Scientist: The target is a MarR family transcriptional regulator from Actinomycetota: MKDDTPWLDEQENRIWRAFLQVSGRINAQLSESLKTTTGLTMDDYEVLVHLSESESHRLRMTELSHRLLHSQSRLTQRIDRLSKRGYVCREKCPDDGRGTFAVLTPAGMQVIKDAAPHHVKDVRAALIDLIEPKERPLVADVLERLATQARDRDLG

The starting minibinder is: SDEELIKELEKEFNKEVKKARKEIKKLLKQGKFSKARLALNDFYVEMNYGLTSKGPKSKKIEKLYKKLSKSLKKIKEEMEDEISEAEDEDMDKQ

Modelled complex:
Amino acid sequence: MKDDTPWLDEQENRIWRAFLQVSGRINAQLSESLKTTTGLTMDDYEVLVHLSESESHRLRMTELSHRLLHSQSRLTQRIDRLSKRGYVCREKCPDDGRGTFAVLTPAGMQVIKDAAPHHVKDVRAALIDLIEPKERPLVADVLERLATQARDRDLG
Amino acid sequence: SDEELIKELEKEFNKEVKKARKEIKKLLKQGKFSKARLALNDFYVEMNYGLTSKGPKSKKIEKLYKKLSKSLKKIKEEMEDEISEAEDEDMDKQ
């Protein structure tokens, strides 16, 4: 009846701790820069990006909530604020009268396009330039493997 | 005893949570949202490190650590929401 919990050893904890520190620091840096250049929070920007990458620049509210790991109420409030700015609107689902789409407007798309040059500079400063060119293939392989596993577990 | 240790660990956990909430609320009132995010991240990293470390533990202590890990994740999510809401409110006033 012993618990066979696979506790982390010293090296494994170094990896885990560094991962949490890096992701949190990068988020803080990018959020501040994005706010300065676009007037949007990172959470706002993520909504616009997800919509821009989807078919017809629209997603069901439930799908968007799942992708962002936000509660439905938190997402609803954010969509309301983005709608007031003219970046997103709502449309009712044609096949489901209870469903609602969040739809990216042309103004919302333009905000993303205007932000892109500054965003690239921020990503380079926060991450890419800190990784030696020789290390980049390995880092990419590791991170892609982790991202693939996370997506597959999310479907299970 | 394990019961006394559990009680002390929960007390220490709750104390650290209360301290972090107070610090973050102070930063939010000052409009320092990036610093609030960093403070939350630092808090989460330090608390999580202690809860995932290798070491001998009784069944009761391991069960406690699993409980505290779930609580910590929920607290992090709640405080992330609080920071985001405060920032949104601040932006609406400008």
């Amino acid at each position: 009846m012993k618990d066979d919990t696979p506790w982390l050893d010293e090296q494994e904890n170094r990896i885990w701790r560094a991962f949490l520190q890096v992701s949190g620091r990068i988020n803080a840096q990018l959020s501040e820069s994005l706010k300065t250049t676009t007037g949007l929070t990172m959470d706002d920007y993520e909504v616009l990006v997800h919509l821009s990458e989807s078919e017809s620049h629209r997603l069901r509210m439930t799908e968007l909530s799942h992708r962002l790991l936000h509660s439905q109420s938190r997402l609803t409030q954010r969509i309301d604020r983005l709608s007031k700015r003219g970046y997103v609107c709502r449309e009712k689902c044609p096949d489901d009268g209870r469903g609602t789409f969040a739809v990216l407007t042309p103004a919302g798309m333009q905000v993303i396009k205007d932000a892109a040059p500054h965003h690239v500079k921020d990503v380079r400063a926060a991450l890419i330039d800190l990784i030696e060119p020789k290390e980049r293939p390995l880092v990419a392989d590791v991170l892609e493997r982790l991202a693939t596993q996370a997506r597959d577990r999310d479907l299970g | 005893s394990d019961e006394e240790l559990i009680k002390e660990l929960e007390k220490e956990f709750n104390k650290e949570v209360k301290k972090a909430r107070k610090e973050i609320k102070k930063l939010l009132k000052q409009g320092k949202f990036s610093k609030a995010r960093l403070a939350l991240n630092d808090f989460y990293v330090e608390m999580n490190y202690g809860l995932t470390s290798k070491g001998p533990k009784s069944k009761k202590i391991e069960k406690l650590y699993k409980k505290l890990s779930k609580s910590l994740k929920k607290i992090k999510e709640e405080m992330e929401d609080e920071i985001s809401e405060a920032e949104d409110e601040d932006m609406d006033k400008q």

Colleague: All structures and binding outcomes here come from computed predictions of the interface, not from measurements.

Scientist: The first trial combines Y49S, S84E and E85D. On the binder, helix 2's Tyr49 rests against target Asn13 and Arg17. In helix 3, Ser84 hydrogen-bonds to target Asp43, and Glu85 has no regular partner. What happens?

Colleague: The design is predicted to bind more tightly and becomes the current lead. Ser49 only grazes the target, but Glu84, though near Asp43, forms salt bridges with target Arg74 and Arg78, and Asp85 pairs with Arg74. Matching those positive charges probably helps, although no substitution is isolated.

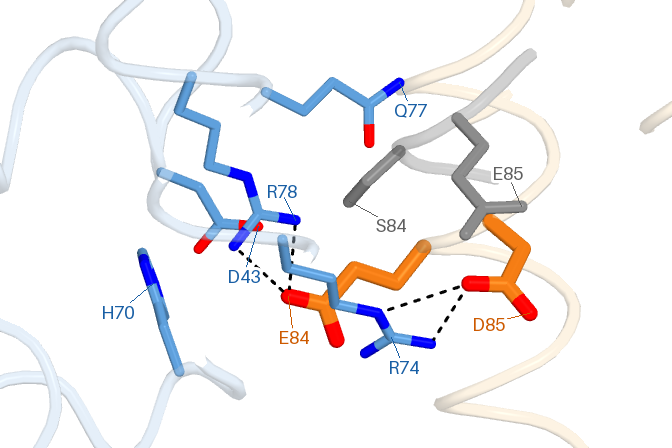
S84E and E85D near target Asp43, Arg74 and Arg78, with old side chains gray, new ones orange and target residues blue. These views use one predicted model apiece and draw its polar contacts as dashes; the text counts only contacts that most of the models share.

Scientist: What about T52L? Binder Thr52, in helix 2, touches target Leu8, shares a backbone hydrogen bond with it and hydrogen-bonds to Asn13.

Colleague: It outperforms in silico and is carried forward. Leu52 gives up the Asn13 bond but keeps both interactions with Leu8. A larger nonpolar side chain may suit that hydrophobic neighbor better.

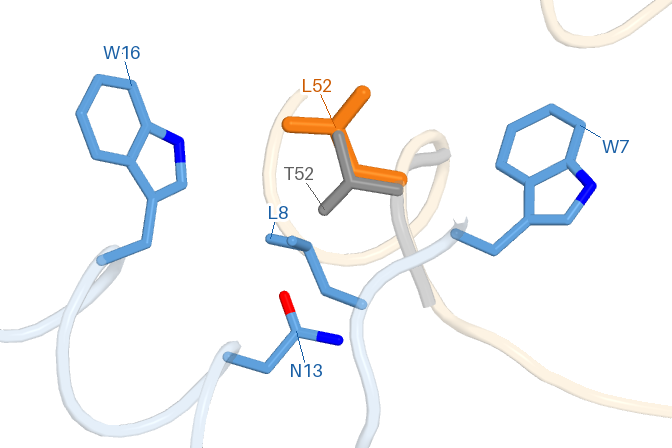
T52L with target Trp7, Leu8, Asn13 and Trp16.

Scientist: And M91I? Binder Met91, in helix 3, lies against target Thr41 and Arg81.

Colleague: Predicted binding is much weaker, so methionine stays. Ile91 keeps Arg81 but trades Thr41 for Lys35, and binder Asp88 and Asp92 lose target Gln77. The stiffer, branched side chain may shift this end of the helix.

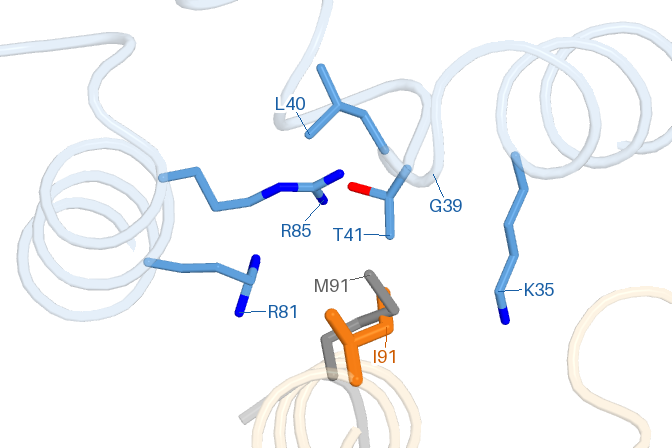
M91I with target Lys35, Thr41 and Arg81.

Scientist: Consider K66E, D81P and E84D, all in helix 3. Binder Lys66 engages target Asp3 and Thr5, Asp81 pairs with Arg74, and Glu84 with Arg74 and Arg78.

Colleague: The combination underperforms badly in silico and is dropped. No reliable complex emerges. Charge reversal beside Asp3, a helix-breaking proline or the shorter acid could each contribute.

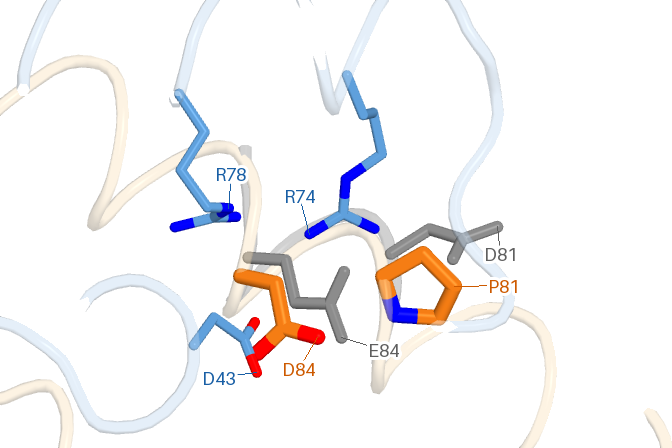
E84D and D81P with target Asp43, Arg74 and Arg78.

Scientist: How does G55K fare? Gly55, in the binder loop after helix 2, makes no lasting target contact.

Colleague: It is predicted to bind far more weakly, and glycine remains. Binder Lys55 and Pro56 reach target Trp7, but Lys54 loses both Trp7 and its backbone bond to Leu8. The turn may need glycine's flexibility.

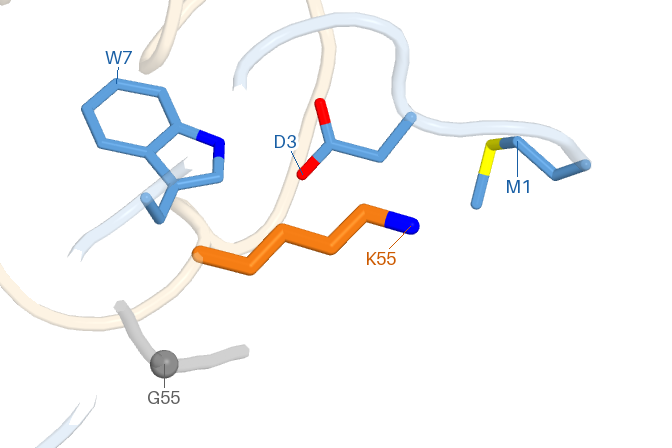
G55K with target Met1, Asp3 and Trp7.

Scientist: What does D92E do? Binder Asp92, late in helix 3, hydrogen-bonds to target Gln77 and forms a salt bridge with Arg81.

Colleague: It falls far behind the current lead in silico. Glu92 loses Gln77 and merely brushes Arg81. The charge is unchanged, so the extra carbon probably misplaces the carboxylate.

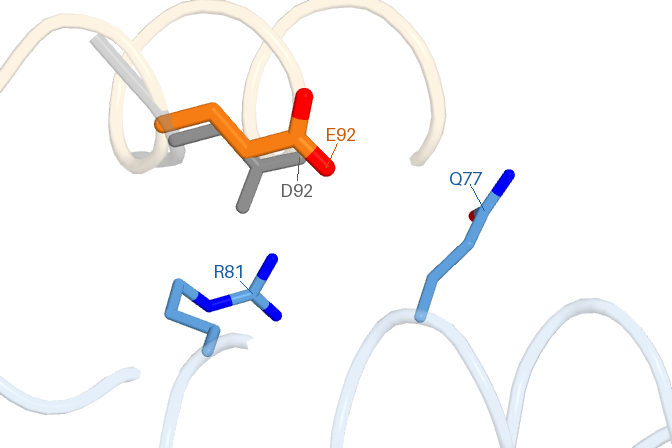
D92E with target Gln77 and Arg81.

Scientist: And D88Y? Binder Asp88, a turn earlier, touches target Gln77 and pairs with Arg78 and Arg81, close to negatively charged Asp44.

Colleague: The variant is predicted to bind much more weakly and is set aside. Tyr88 hydrogen-bonds to Asp44 and touches Arg81, but the salt bridges vanish. They apparently matter more than relieving the like-charge repulsion.

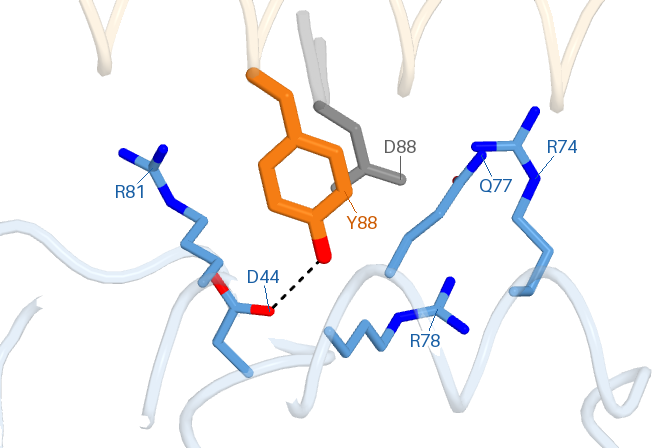
D88Y with target Asp44, Gln77, Arg78 and Arg81.

Scientist: What about L38W? Binder Leu38, in helix 2, nestles against target Arg25 and Ala28.

Colleague: Tryptophan underperforms heavily in silico, so leucine stays. The binder cannot be placed with confidence. The large ring may not fit against this target helix.

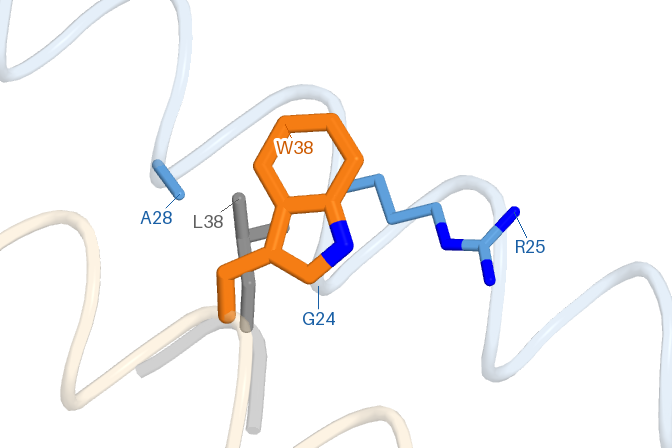
L38W with target Gly24, Arg25 and Ala28.

Scientist: Take V45F. Binder Val45 sits mid-helix 2, among target Arg17, Leu20 and Gln21.

Colleague: Predicted binding weakens sharply, and valine is kept. With no trustworthy arrangement to inspect, I can only infer that the ring crowds a snug site.

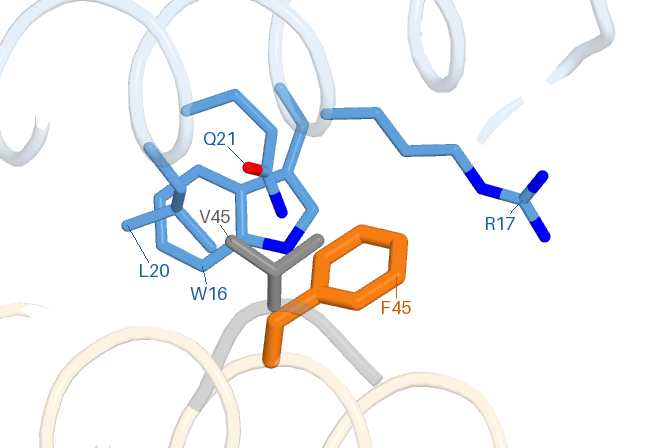
V45F with target Arg17, Leu20 and Gln21.

Scientist: Suppose V45L comes with S49D and E87D. Binder Val45 has those same neighbors, Ser49 now hydrogen-bonds to target Arg17, and helix 3's Glu87 pairs with Lys35 and touches Thr41.

Colleague: This set also underperforms greatly in silico and is discarded, again without a dependable complex. Crowding at position 45 would fit both variants there, but either new aspartate could be responsible.

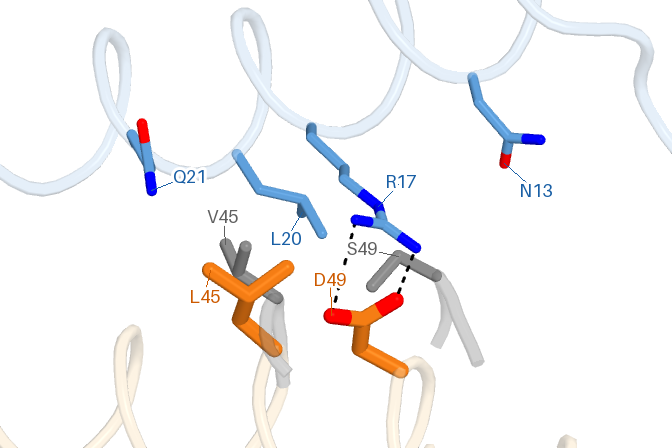
V45L and S49D with target Asn13, Arg17, Leu20 and Gln21.

Scientist: What does L38F do where binder Leu38 meets target Arg25 and Ala28?

Colleague: It is predicted to bind far more weakly, leaving the current lead in place. Phe38 keeps both neighbors and adds Gln29, yet binder Met91 loses target Thr41 and Asp92 loosens from Gln77. As with tryptophan, bulk may disturb how the binder sits.

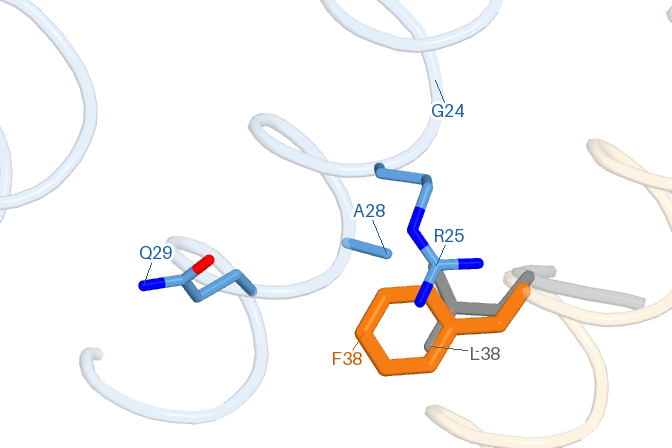
L38F with target Arg25, Ala28 and Gln29.

Scientist: And N48S? Binder Asn48, in helix 2, hydrogen-bonds to target Trp16.

Colleague: Serine outperforms in silico, and this design becomes the current lead. Ser48 keeps the bond and also fits against Trp16, while binder Ser49 settles against target Arg17 and Ser53 bonds to Asn13. The smaller side chain probably lets the helix sit closer.

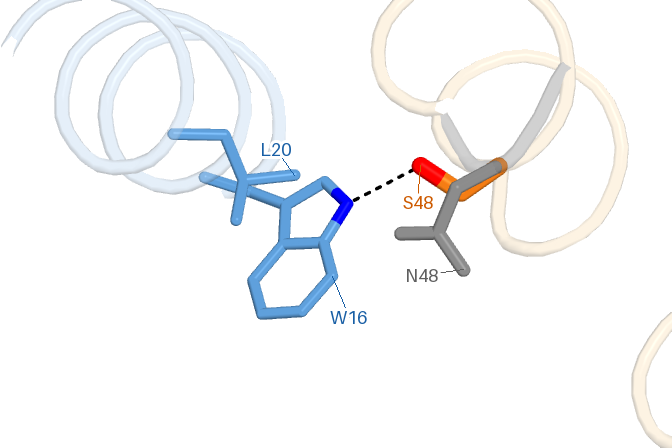
N48S with target Trp16 and Leu20.

Scientist: Consider E23A, E62L and K66R. Binder Glu23, in helix 1, has no regular target partner. In helix 3, Glu62 touches target Trp7 near Asp3, and Lys66 hydrogen-bonds to Thr5.

Colleague: Together they are predicted to bind more weakly and are not kept. Ala23 stays uninvolved, Leu62 touches Asp3 and Trp7, and Arg66 swaps Thr5 for a salt bridge with Asp3. Binder Ser49 loses a bond to target Asn13. The lost hydrogen bonds may outweigh the improved charge pairing, but the cause is unclear.

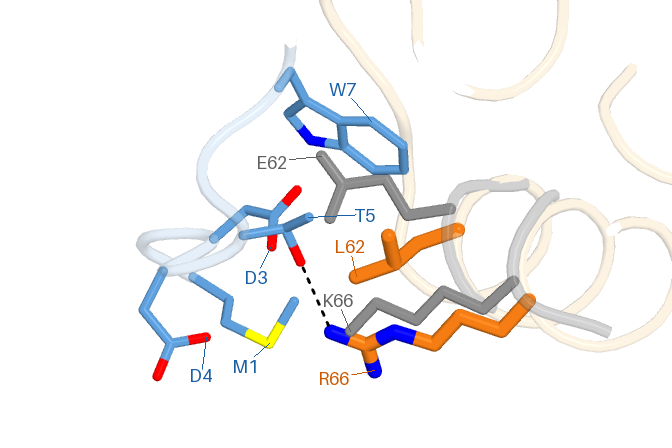
E62L and K66R with target Asp3, Thr5 and Trp7.

Scientist: What about M91I now that Ser48 is present? Binder Met91 still contacts target Thr41 and Arg81.

Colleague: It underperforms in silico again, though less severely, and methionine stays. Ile91 touches Lys35 instead, and binder Asp88 loses target Gln77. Both trials suggest that methionine's flexible reach matters.

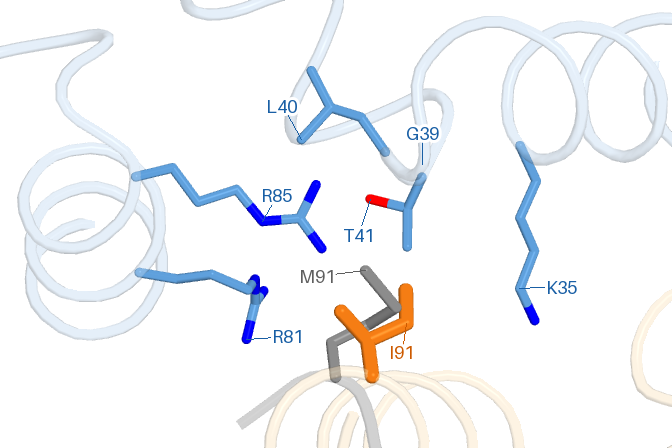
M91I with target Lys35, Thr41 and Arg81.

Scientist: And Y65F? Binder Tyr65, in helix 3, leans on target Trp7.

Colleague: Predicted binding is essentially unchanged, and the current lead keeps tyrosine. Phe65 makes the same contact, so the hydroxyl seems dispensable.

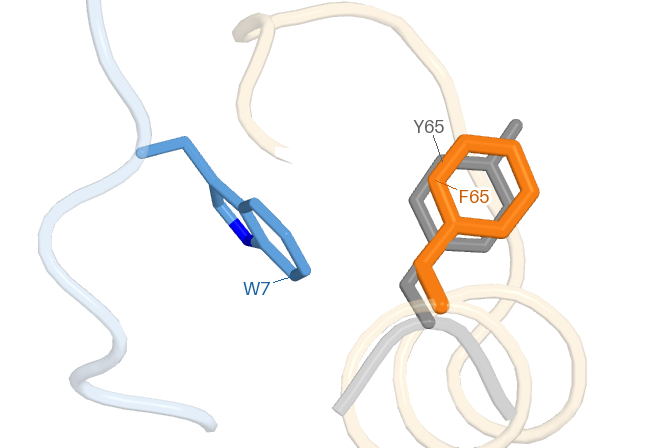
Y65F with target Trp7.

Scientist: How about L38V, E46F and L51M in helix 2? Binder Leu38 touches target Arg25, Glu46 forms a salt bridge with Arg17, and Leu51 skims Trp7.

Colleague: The trio is predicted to bind much more weakly and is dropped. Val38 scarcely reaches Arg25 and Ala28, Phe46 finds no partner, and Met51 still skims Trp7. Binder Ser48 also loses target Trp16. Looser packing and the missing salt bridge are plausible causes that cannot be separated.

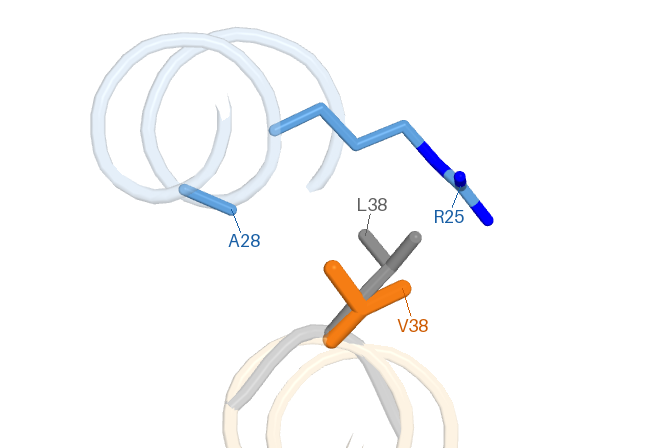
L38V with target Arg25 and Ala28.

Scientist: What happens with Y44L? Binder Tyr44, in helix 2, covers target Trp16 and Leu20.

Colleague: Leucine underperforms by a wide margin in silico, so tyrosine stays. Leu44 loses both contacts, and binder Ser48 fits less closely against Trp16. Leucine probably lacks the reach to span this hydrophobic patch.

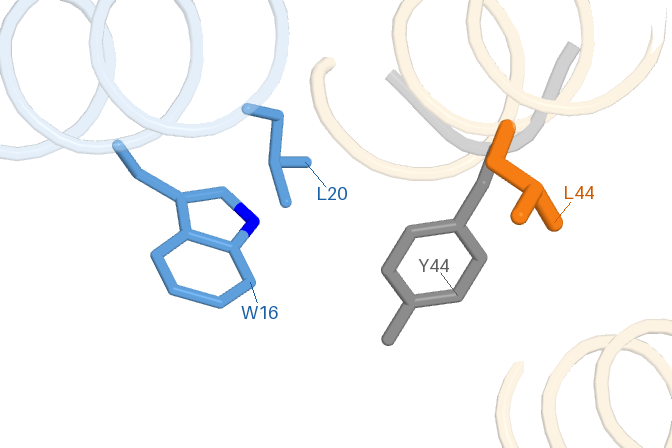
Y44L with target Trp16 and Leu20.

Scientist: Which design is best overall?

Colleague: The one carrying N48S, Y49S, T52L, S84E and E85D. It is predicted to bind far more tightly than the start, with a confidently modelled interface: SDEELIKELEKEFNKEVKKARKEIKKLLKQGKFSKARLALNDFYVEMSSGLLSKGPKSKKIEKLYKKLSKSLKKIKEEMEDEIEDAEDEDMDKQ

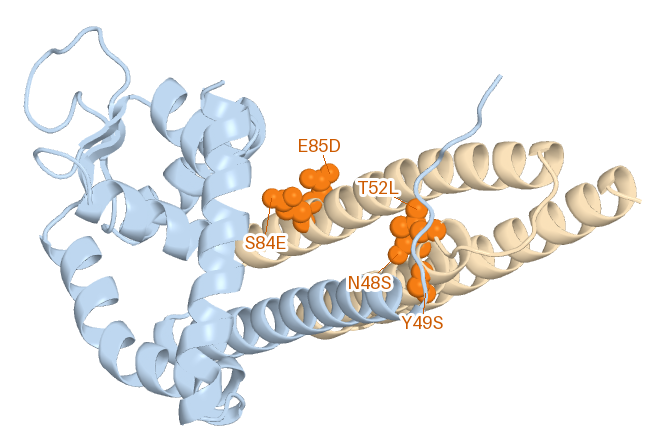
The final complex, with the target pale blue, the binder pale orange and side chains that differ from the start as orange spheres.

Scientist: What does this target want from a binder?

Colleague: Along binder helix 2, the predictions favor carefully sized side chains: Leu38 against target Arg25, compact Val45 beside Leu20, aromatic Tyr44 over Trp16 and Leu20, small polar Ser48 at Trp16, and nonpolar Leu52 at Leu8. Gly55 appears to preserve the loop's backbone bond to target Leu8, and either tyrosine or phenylalanine at 65 suits Trp7.

Along helix 3, they favor acids facing target Arg74, Arg78 and Arg81. The support is clearest for binder Asp88 and Asp92, while Glu84 and Asp85 were favored only as part of a group. Flexible Met91 sits between those two aspartates.

They argue against large rings at 38 or 45, leucine at 44, lysine at 55, tyrosine at 88, isoleucine at 91 and a longer acid at 92. A new local contact is a poor trade when it unsettles the rest of the interface.